The surface that the binder covers is a mixed one: a greasy groove between a strand and a helix, bordered by serines, by an arginine and an aspartate of opposite charge, and by the flexible start of the chain. It belongs to a ubiquitin-like domain-containing protein from Rummeliibacillus, and the binder is a nanobody, a single antibody domain that reaches its target largely through its third loop, CDR3. Both the structures and the binding outcomes described here are computed, from predicted complexes and their interfaces; none has been measured.

Target sequence: MNHKRVTIDFMQSGGGNYDIAISQKMTVKQLLQSLAASLHTSIDLNSVIKLPLKQKTMMPEDRFMDYSISNGELLVVYSEQDKKGES

Starting nanobody sequence: QVQLVESGGGLVQAGDSLRLSCAASGRSISNYGMGWFRQALGKEREFVAVISSSGGSTYYTDSVKGRFTISRDNAKNTVYLQMNSLKPEDTAVYYCARIQIINAGPYPIFLPVPYWGQGTQVTVSS

This is the structural model for those sequences.
Amino acid sequence: MNHKRVTIDFMQSGGGNYDIAISQKMTVKQLLQSLAASLHTSIDLNSVIKLPLKQKTMMPEDRFMDYSISNGELLVVYSEQDKKGES
Amino acid sequence: QVQLVESGGGLVQAGDSLRLSCAASGRSISNYGMGWFRQALGKEREFVAVISSSGGSTYYTDSVKGRFTISRDNAKNTVYLQMNSLKPEDTAVYYCARIQIINAGPYPIFLPVPYWGQGTQVTVSS
């Protein structure tokens, strides 16, 4: 497996940060589904992930391998509630 | 709190073997997954290997698969990394950590629990 160490940031929805190693073959939705189930937290599975270091946004069906994720990448989670609250 | 002390590193030649040890104290590791990570000079820390709490599942980064073996002895509260056929690219400081393995869906996620020790230096000359 070729896992990358990333920081996933839920602060936009009032959550915390997690240092995790993830498979690049995962989609955004698969990652969020796995974390919701294991961390017993409420996570909007239709959330998008912003990559501030690359200035890109990943949609739920996007795979991390298609975005050249590197070790040390920051993944910022934005739920549909967060997007509506921003407007 | 758990304290993790890595040992067994050294300077070796390409093709040589080393066995790293991770001795845990203060708390049992028997209920946790354990993992090895490494950091080469000027690079970010990267995943190397993970072993489940029972030892029934092991995971390796592609570049070490077939050469490295992670194992554990819960009675000794210790985790090992047997490193065979070492390459210059394996040169790094090696760290062990407690791991929460998240197995929902087809791809495990490894969540290291904080407390990185000093690590043990492995240097592989060509």

Residues are numbered sequentially along each chain, not by an antibody scheme. In the starting model, CDR3 residue I109 of the nanobody sits among target residues I20, I22, M26, L31 and L35, the centre of the groove. Beside it, nanobody F110 covers target H3 and A21 and pairs backbone to backbone with A21, while L111 lies against target Y18 and I20. Nanobody Y107 reaches target S23, K25 and M26, and I102 and A104 face the helix at S34. The framework contributes too: nanobody F37 and R45 meet target R5, E44 rests on N71 and G72, and Y60 and D62 hold M1. This design is the first baseline.

The first step combines A104->F/Y107->W in CDR3. In the baseline, nanobody A104 makes a small contact with target S34, and Y107 lies over S23, K25 and M26. The predicted effect is strongly negative, and the baseline stands. The model no longer places the nanobody with confidence, so no new contacts can be read. Added bulk facing the helix is one possible cause, but the pair alone cannot say which substitution does the harm.

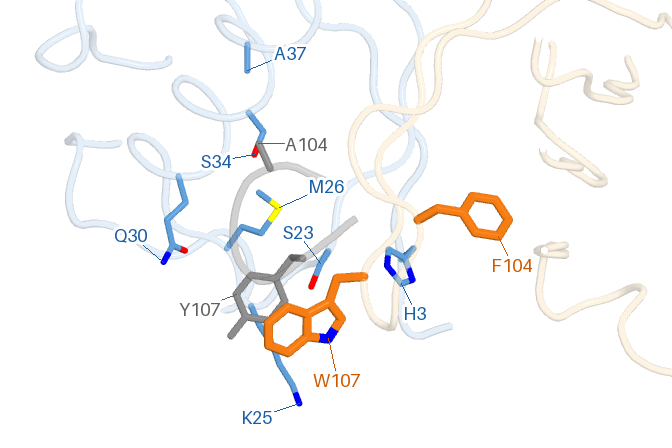
A104->F/Y107->W, with the old side chains in gray, the new ones in orange and target residues including S23, K25, M26 and S34 in blue. In every panel, a dashed line is a polar contact in that particular model; the discussion ignores those that don't recur across predictions.

The second step makes A104->F alone, again replacing the small nanobody side chain next to target S34. By the model, this variant is far less likely to bind, and the baseline is kept. Its placement on the target is again uncertain. The single substitution is therefore enough to produce a large predicted loss, and the likely reason is size: a phenyl ring needs much more room than a methyl group.

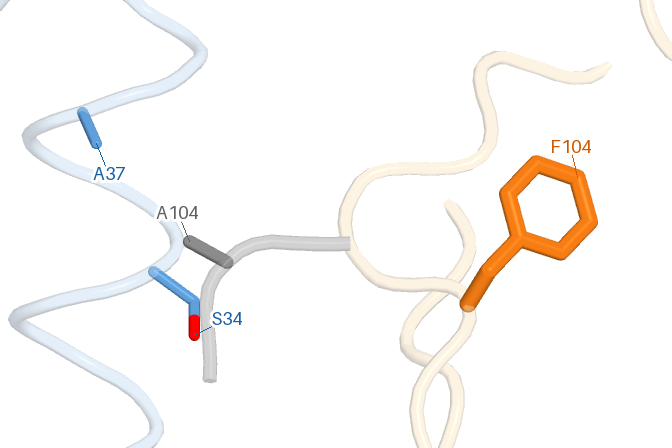
A104->F laid onto the earlier design's pose, near target residues S34 and A37.

The third step is I109->P, at the nanobody residue that fills the groove between target I20, I22, M26, L31 and L35. Predicted affinity is much lower, and the baseline does not change. No reliable arrangement of the two chains emerges. Proline is smaller than isoleucine and stiffens the backbone, so it probably fills the groove less well and may disturb the loop around it.

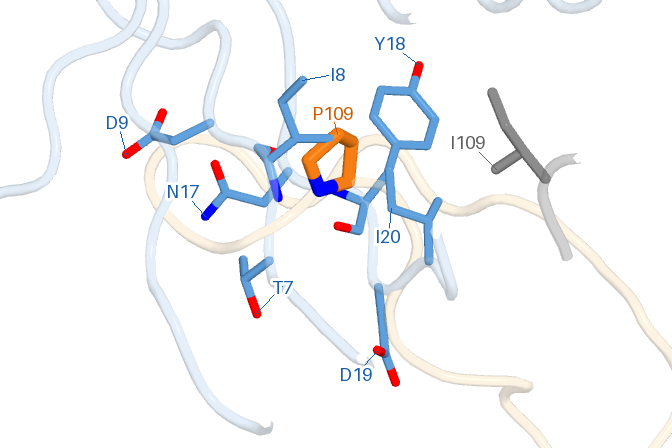
I109->P laid onto the earlier design's pose, near target residues Y18, D19 and I20.

The fourth step joins Y59->W in CDR2 to F110->H in CDR3. Nanobody Y59 rests on target M1; F110 covers H3 and A21 and shares a backbone-to-backbone hydrogen bond with A21. The predicted effect is strongly negative, so the baseline carries on unchanged. The model loses its confident placement. Histidine is more polar than phenylalanine and may suit the contact with A21 poorly, though the tryptophan could equally contribute.

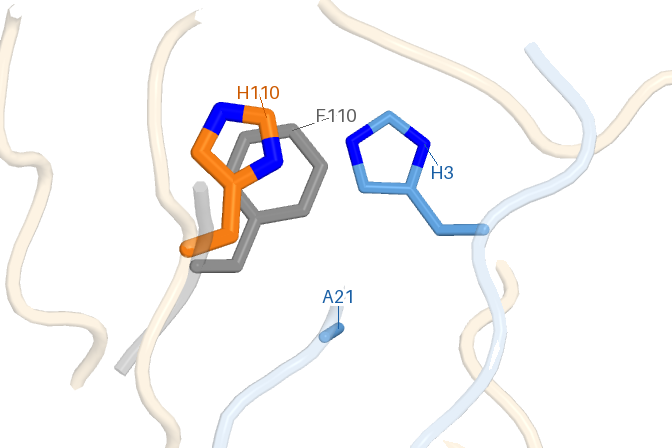
F110->H laid onto the earlier design's pose, near target residues H3 and A21.

The fifth step is N103->E/P112->F. In the baseline, nanobody N103 has no steady contact with the target, and P112, near the end of CDR3, only grazes D19 and I20. This variant is far more likely to bind, by the model, and becomes the new baseline. F112 now lies against target D19 and forms a backbone-to-backbone hydrogen bond with it, while E103 still touches nothing steadily. Proline's backbone is limited in such bonding, which may be why the new pairing appears, but the two substitutions are not separated and the gain belongs to the pair.

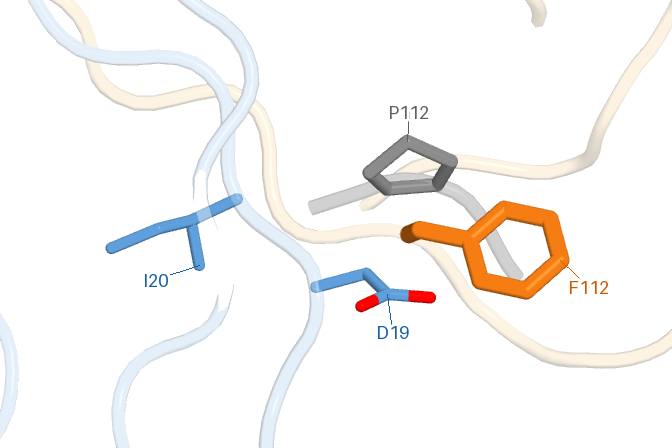
P112->F, near target residues D19 and I20.

The sixth step returns to that position with F112->R, replacing the ring that sits on target D19. Predicted affinity falls a long way, and the baseline keeps F112. The nanobody is no longer placed with confidence. Arginine could in principle attract D19, but target R5 is close by and carries the same charge, so repulsion there is a plausible cause.

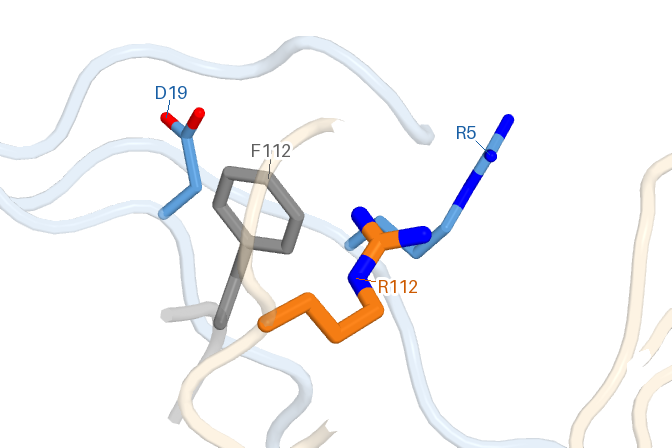
F112->R, near target residues R5 and D19.

The seventh step pairs A104->Y with F110->L. Nanobody A104 has only a light contact with target S34, while F110 covers H3 and A21 and pairs with A21 through the backbone. The outcome is a large predicted loss, and the baseline is retained. No dependable contacts remain to compare. A bulky ring at 104 fits the pattern seen with phenylalanine there, but the loss of the ring at 110 may also matter, and this pair cannot divide the blame.

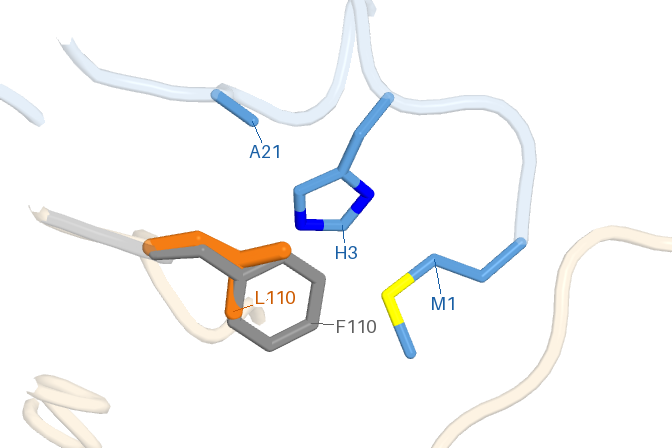
F110->L, near target residues M1, H3 and A21.

The eighth step is S57->R/Q100->K. Nanobody S57, in CDR2, has no steady contact with the target, and Q100, early in CDR3, brushes S38 on the helix. The predicted effect is positive, and the pair joins the baseline. Yet R57 still has no steady contact and K100 still only brushes S38. Both substitutions add positive charge, but the contacts do not explain the gain, nor show which residue brings it.

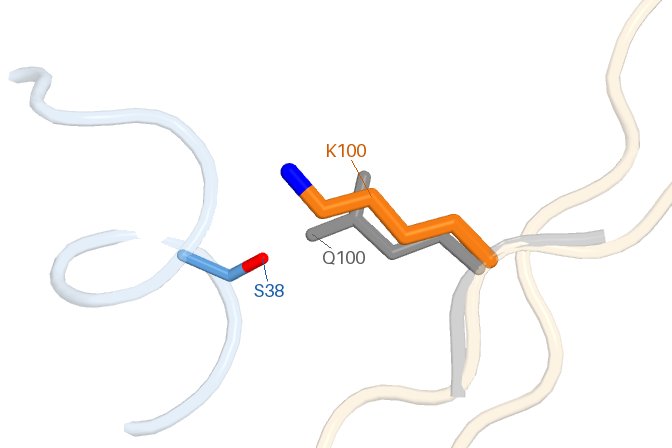
Q100->K, near target residue S38.

The ninth step brings together Y107->T and F110->N. Nanobody Y107 lies over target S23, K25 and M26; F110 sits on H3 and A21, with its backbone bond to A21. By the model, the variant is much less likely to bind, and the baseline is unchanged. Its pose cannot be trusted. Both substitutions trade an aromatic ring for a small polar side chain, which probably costs contact area, but neither is isolated here.

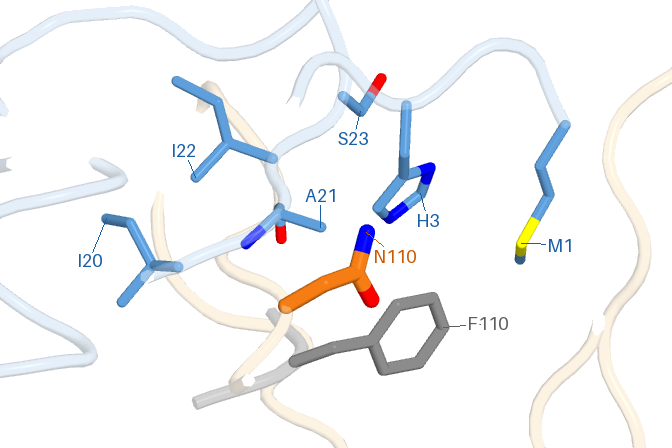
F110->N laid onto the earlier design's pose, near target residues H3, A21 and I22.

The tenth step is F112->I. In the baseline, nanobody F112 touches target R5, D19 and I20 and keeps its backbone-to-backbone hydrogen bond with D19. Predicted affinity is higher, and I112 enters the baseline. The isoleucine retains all of those contacts. Elsewhere, nanobody E44 gains a salt bridge with target R5, and R45 gains a backbone hydrogen bond to R5. A plausible reading is that the less bulky side chain leaves the neighbourhood of R5 freer for these partners.

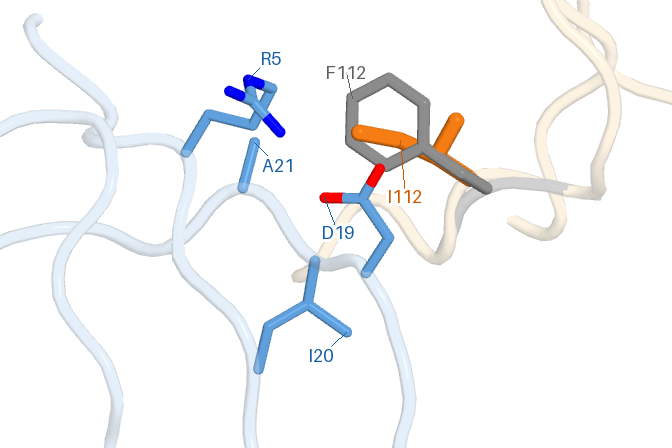
F112->I, near target residues R5, D19 and I20.

The eleventh step is I102->L, at a nanobody residue that lies against target S34 and S38. The model sees essentially no change, so the baseline keeps isoleucine. L102 still meets S38 but leaves S34, and the hydrogen bond from the K100 side chain to the backbone of S38 disappears. Since the two side chains are alike in size and greasiness, a near-neutral result is reasonable, even with these small losses.

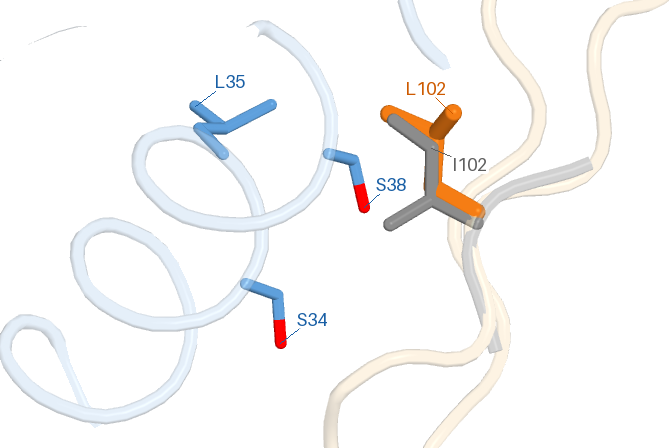
I102->L, near target residues S34, L35 and S38.

The twelfth step tests F110->K by itself, at the nanobody residue that covers target H3 and A21 and pairs with the backbone of A21. The predicted effect is strongly negative, and the baseline is kept. The model finds no convincing placement. With nothing else altered, the loss can be assigned to this substitution: a charged, flexible lysine is probably a poor replacement for a greasy ring against A21.

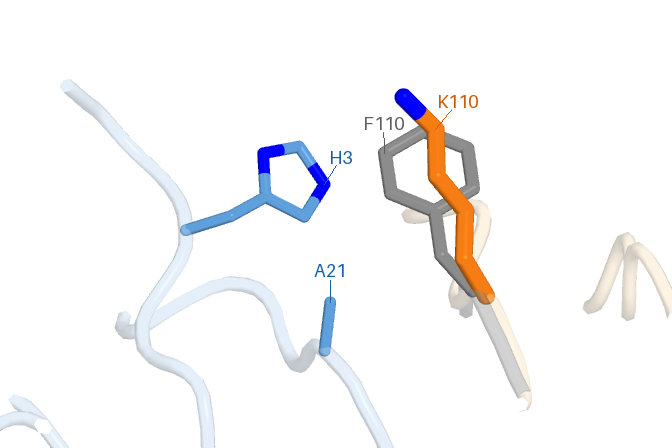
F110->K, near target residues H3 and A21.

The thirteenth step combines F110->N with L111->V. The first replaces the nanobody ring over target H3 and A21; the second shortens the side chain that lies against Y18 and I20. Binding is predicted to be far weaker, leaving the baseline as it was. Again the complex has no reliable pose. The polar asparagine is the more drastic change in character, but the pair does not prove that it is responsible.

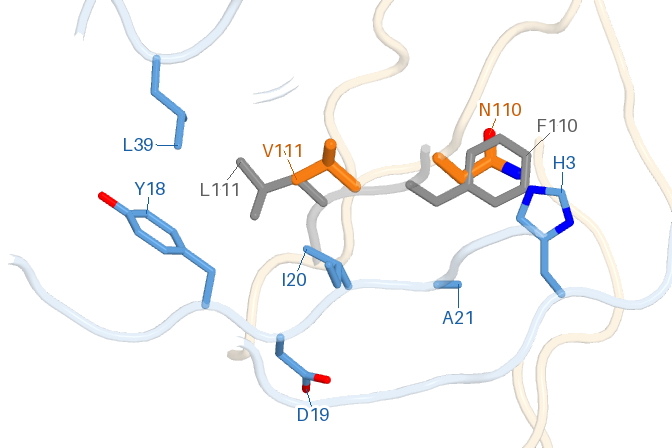
F110->N/L111->V laid onto the earlier design's pose, near target residues H3, Y18, I20 and A21.

The fourteenth step is I109->Y/F110->W. Nanobody I109 fills the groove between target I20, I22, M26, L31 and L35, and F110 covers H3 and A21. The variant is less likely to bind, by the model, though the loss is not among the large ones; the baseline stays. W110 preserves every contact of F110, including the backbone pairing. Y109 keeps M26, L31 and L35, reaches S34, and gains hydrogen bonds to S34 and to the backbone of L35, but leaves I20 and I22. The E44 salt bridge with R5 and the K100 bond to S38 are also lost. Trading greasy contact for polar contact in the groove may be a poor exchange, although the two substitutions remain entangled.

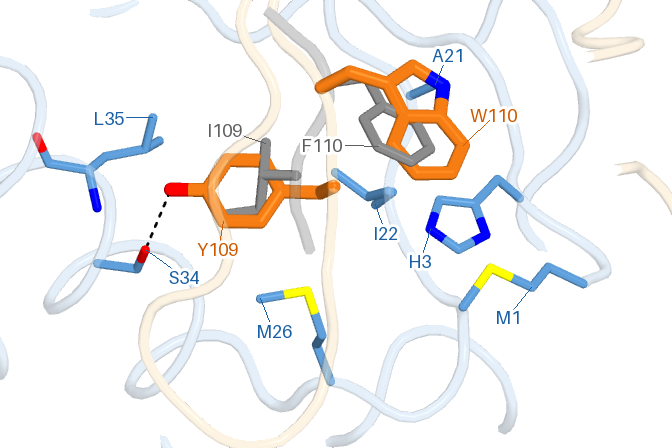
I109->Y/F110->W, near target residues H3, A21, I22, M26, S34 and L35.

The fifteenth step is P108->W. Nanobody P108 touches target M1 and makes a backbone hydrogen bond to H3. Predicted affinity is about level with the baseline, which is not replaced. W108 keeps the bond to H3 but loses M1, while nanobody Y107 gains contact with target Q30. These small changes may offset each other, and the retained backbone bond does not depend on the proline side chain.

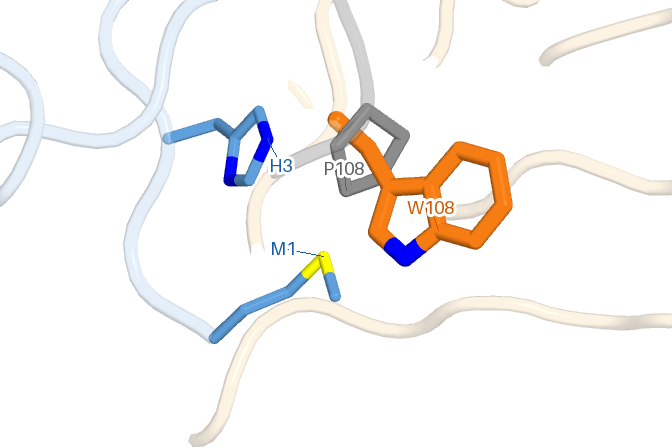
P108->W, near target residues M1 and H3.

The sixteenth step is P108->I/F110->I. Nanobody P108 contributes its touch on target M1 and its backbone bond to H3; F110 contributes its cover of H3 and A21 and its pairing with A21. The predicted effect is negative, and the baseline holds. Both backbone bonds survive. I108 now touches H3, whereas I110 touches only A21. Nanobody E44 loses its salt bridge with R5, and D62 loses its contact and hydrogen bond with N2. The aliphatic side chain at 110 perhaps covers H3 less well than a ring, but the two substitutions cannot be credited separately.

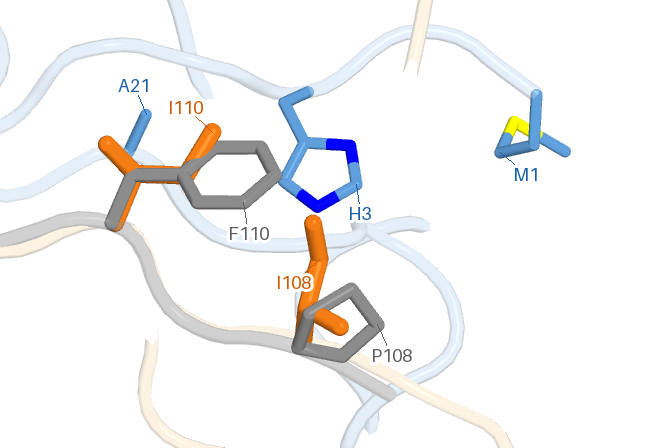
P108->I/F110->I, near target residues M1, H3 and A21.

The seventeenth step is Y107->W/I112->V. Nanobody Y107 lies over target S23, K25 and M26, and I112 touches R5, D19 and I20 while pairing with the backbone of D19. The model predicts no meaningful difference, and the baseline remains. W107 holds the same three residues. V112 keeps D19 and the backbone bond but gives up R5 and I20; the E44 salt bridge and the contact of R45 with R5 also go. One aromatic ring replacing another probably preserves the first site, though why the losses around R5 cost so little is not clear from the contacts.

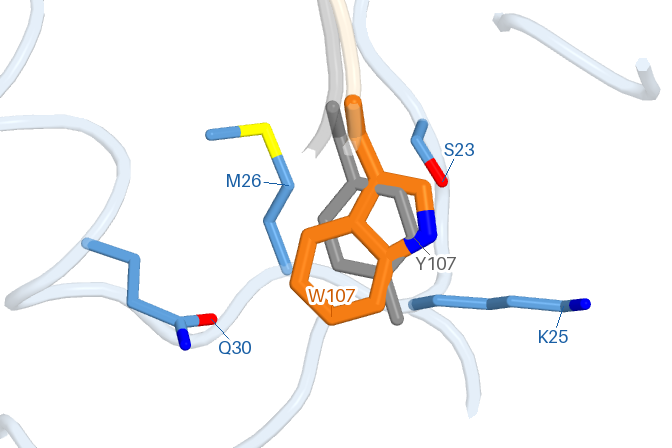
Y107->W, near target residues S23, K25, M26 and Q30.

The eighteenth step is L111->V alone, at the nanobody residue that lies against target Y18 and I20. Predicted binding is practically unchanged, and the baseline keeps leucine. V111 still meets I20 but no longer Y18. Both side chains are greasy, so the shorter one probably preserves enough of the contact.

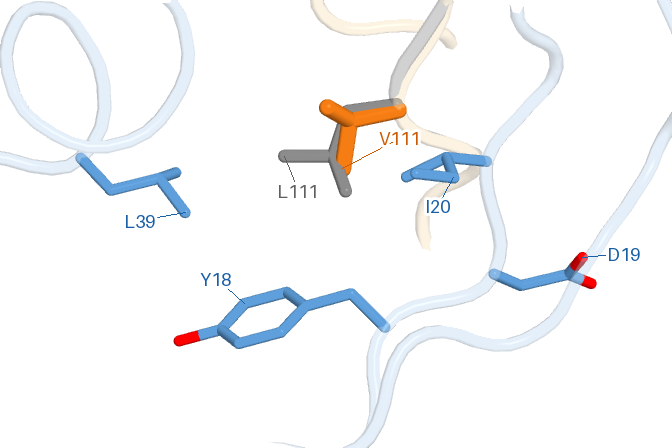
L111->V, near target residues Y18, D19 and I20.

The best design overall is therefore the baseline set at the tenth step, which differs from the starting nanobody by S57->R, Q100->K, N103->E and P112->I. It is predicted to bind far better than the start, with a confident modelled interface.

Final nanobody sequence: QVQLVESGGGLVQAGDSLRLSCAASGRSISNYGMGWFRQALGKEREFVAVISSSGGRTYYTDSVKGRFTISRDNAKNTVYLQMNSLKPEDTAVYYCARIKIIEAGPYPIFLIVPYWGQGTQVTVSS

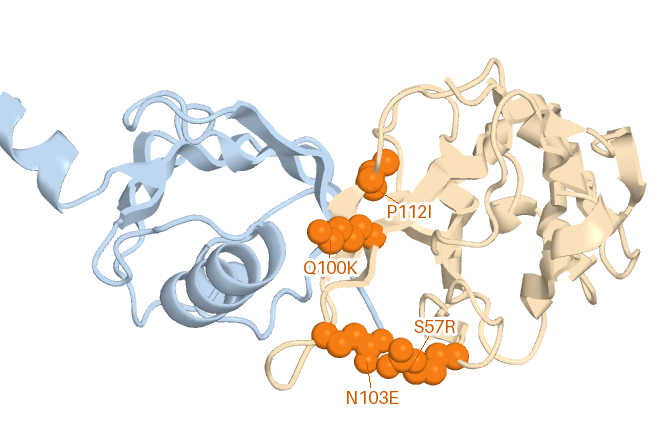
The whole final complex, with the target in pale blue, the nanobody in pale orange and the side chains that differ from the start as orange spheres.

Taken together, the predictions favor a binder that fills the target's groove with greasy side chains and secures its edges through backbone bonds and matched charge. At nanobody position 109, isoleucine suits the pocket of I20, I22, M26, L31 and L35; proline is strongly disfavored, and tyrosine appears only in a losing pair. Position 110 favors phenylalanine over H3 and A21. Lysine alone is very damaging there, and every other replacement occurs in a losing pair, so their individual costs remain uncertain.

Position 104 should stay small beside S34: phenylalanine alone brings a large predicted loss, and tyrosine fails in company. At 112, a greasy side chain that pairs with the backbone of D19 is favored, with isoleucine better than phenylalanine and arginine best avoided near R5. Valine there is tolerated alongside tryptophan at 107. An acidic residue at 44 can also answer the charge of R5, though losing that salt bridge does not always lower the prediction.

Other positions are more forgiving. Leucine at 102, tryptophan at 108 and valine at 111 each leave the prediction about level, and an aromatic residue at 107 seems sufficient over S23, K25 and M26. The gains that came with glutamate at 103, and with arginine at 57 and lysine at 100, are worth keeping as found, but their separate contributions are unresolved.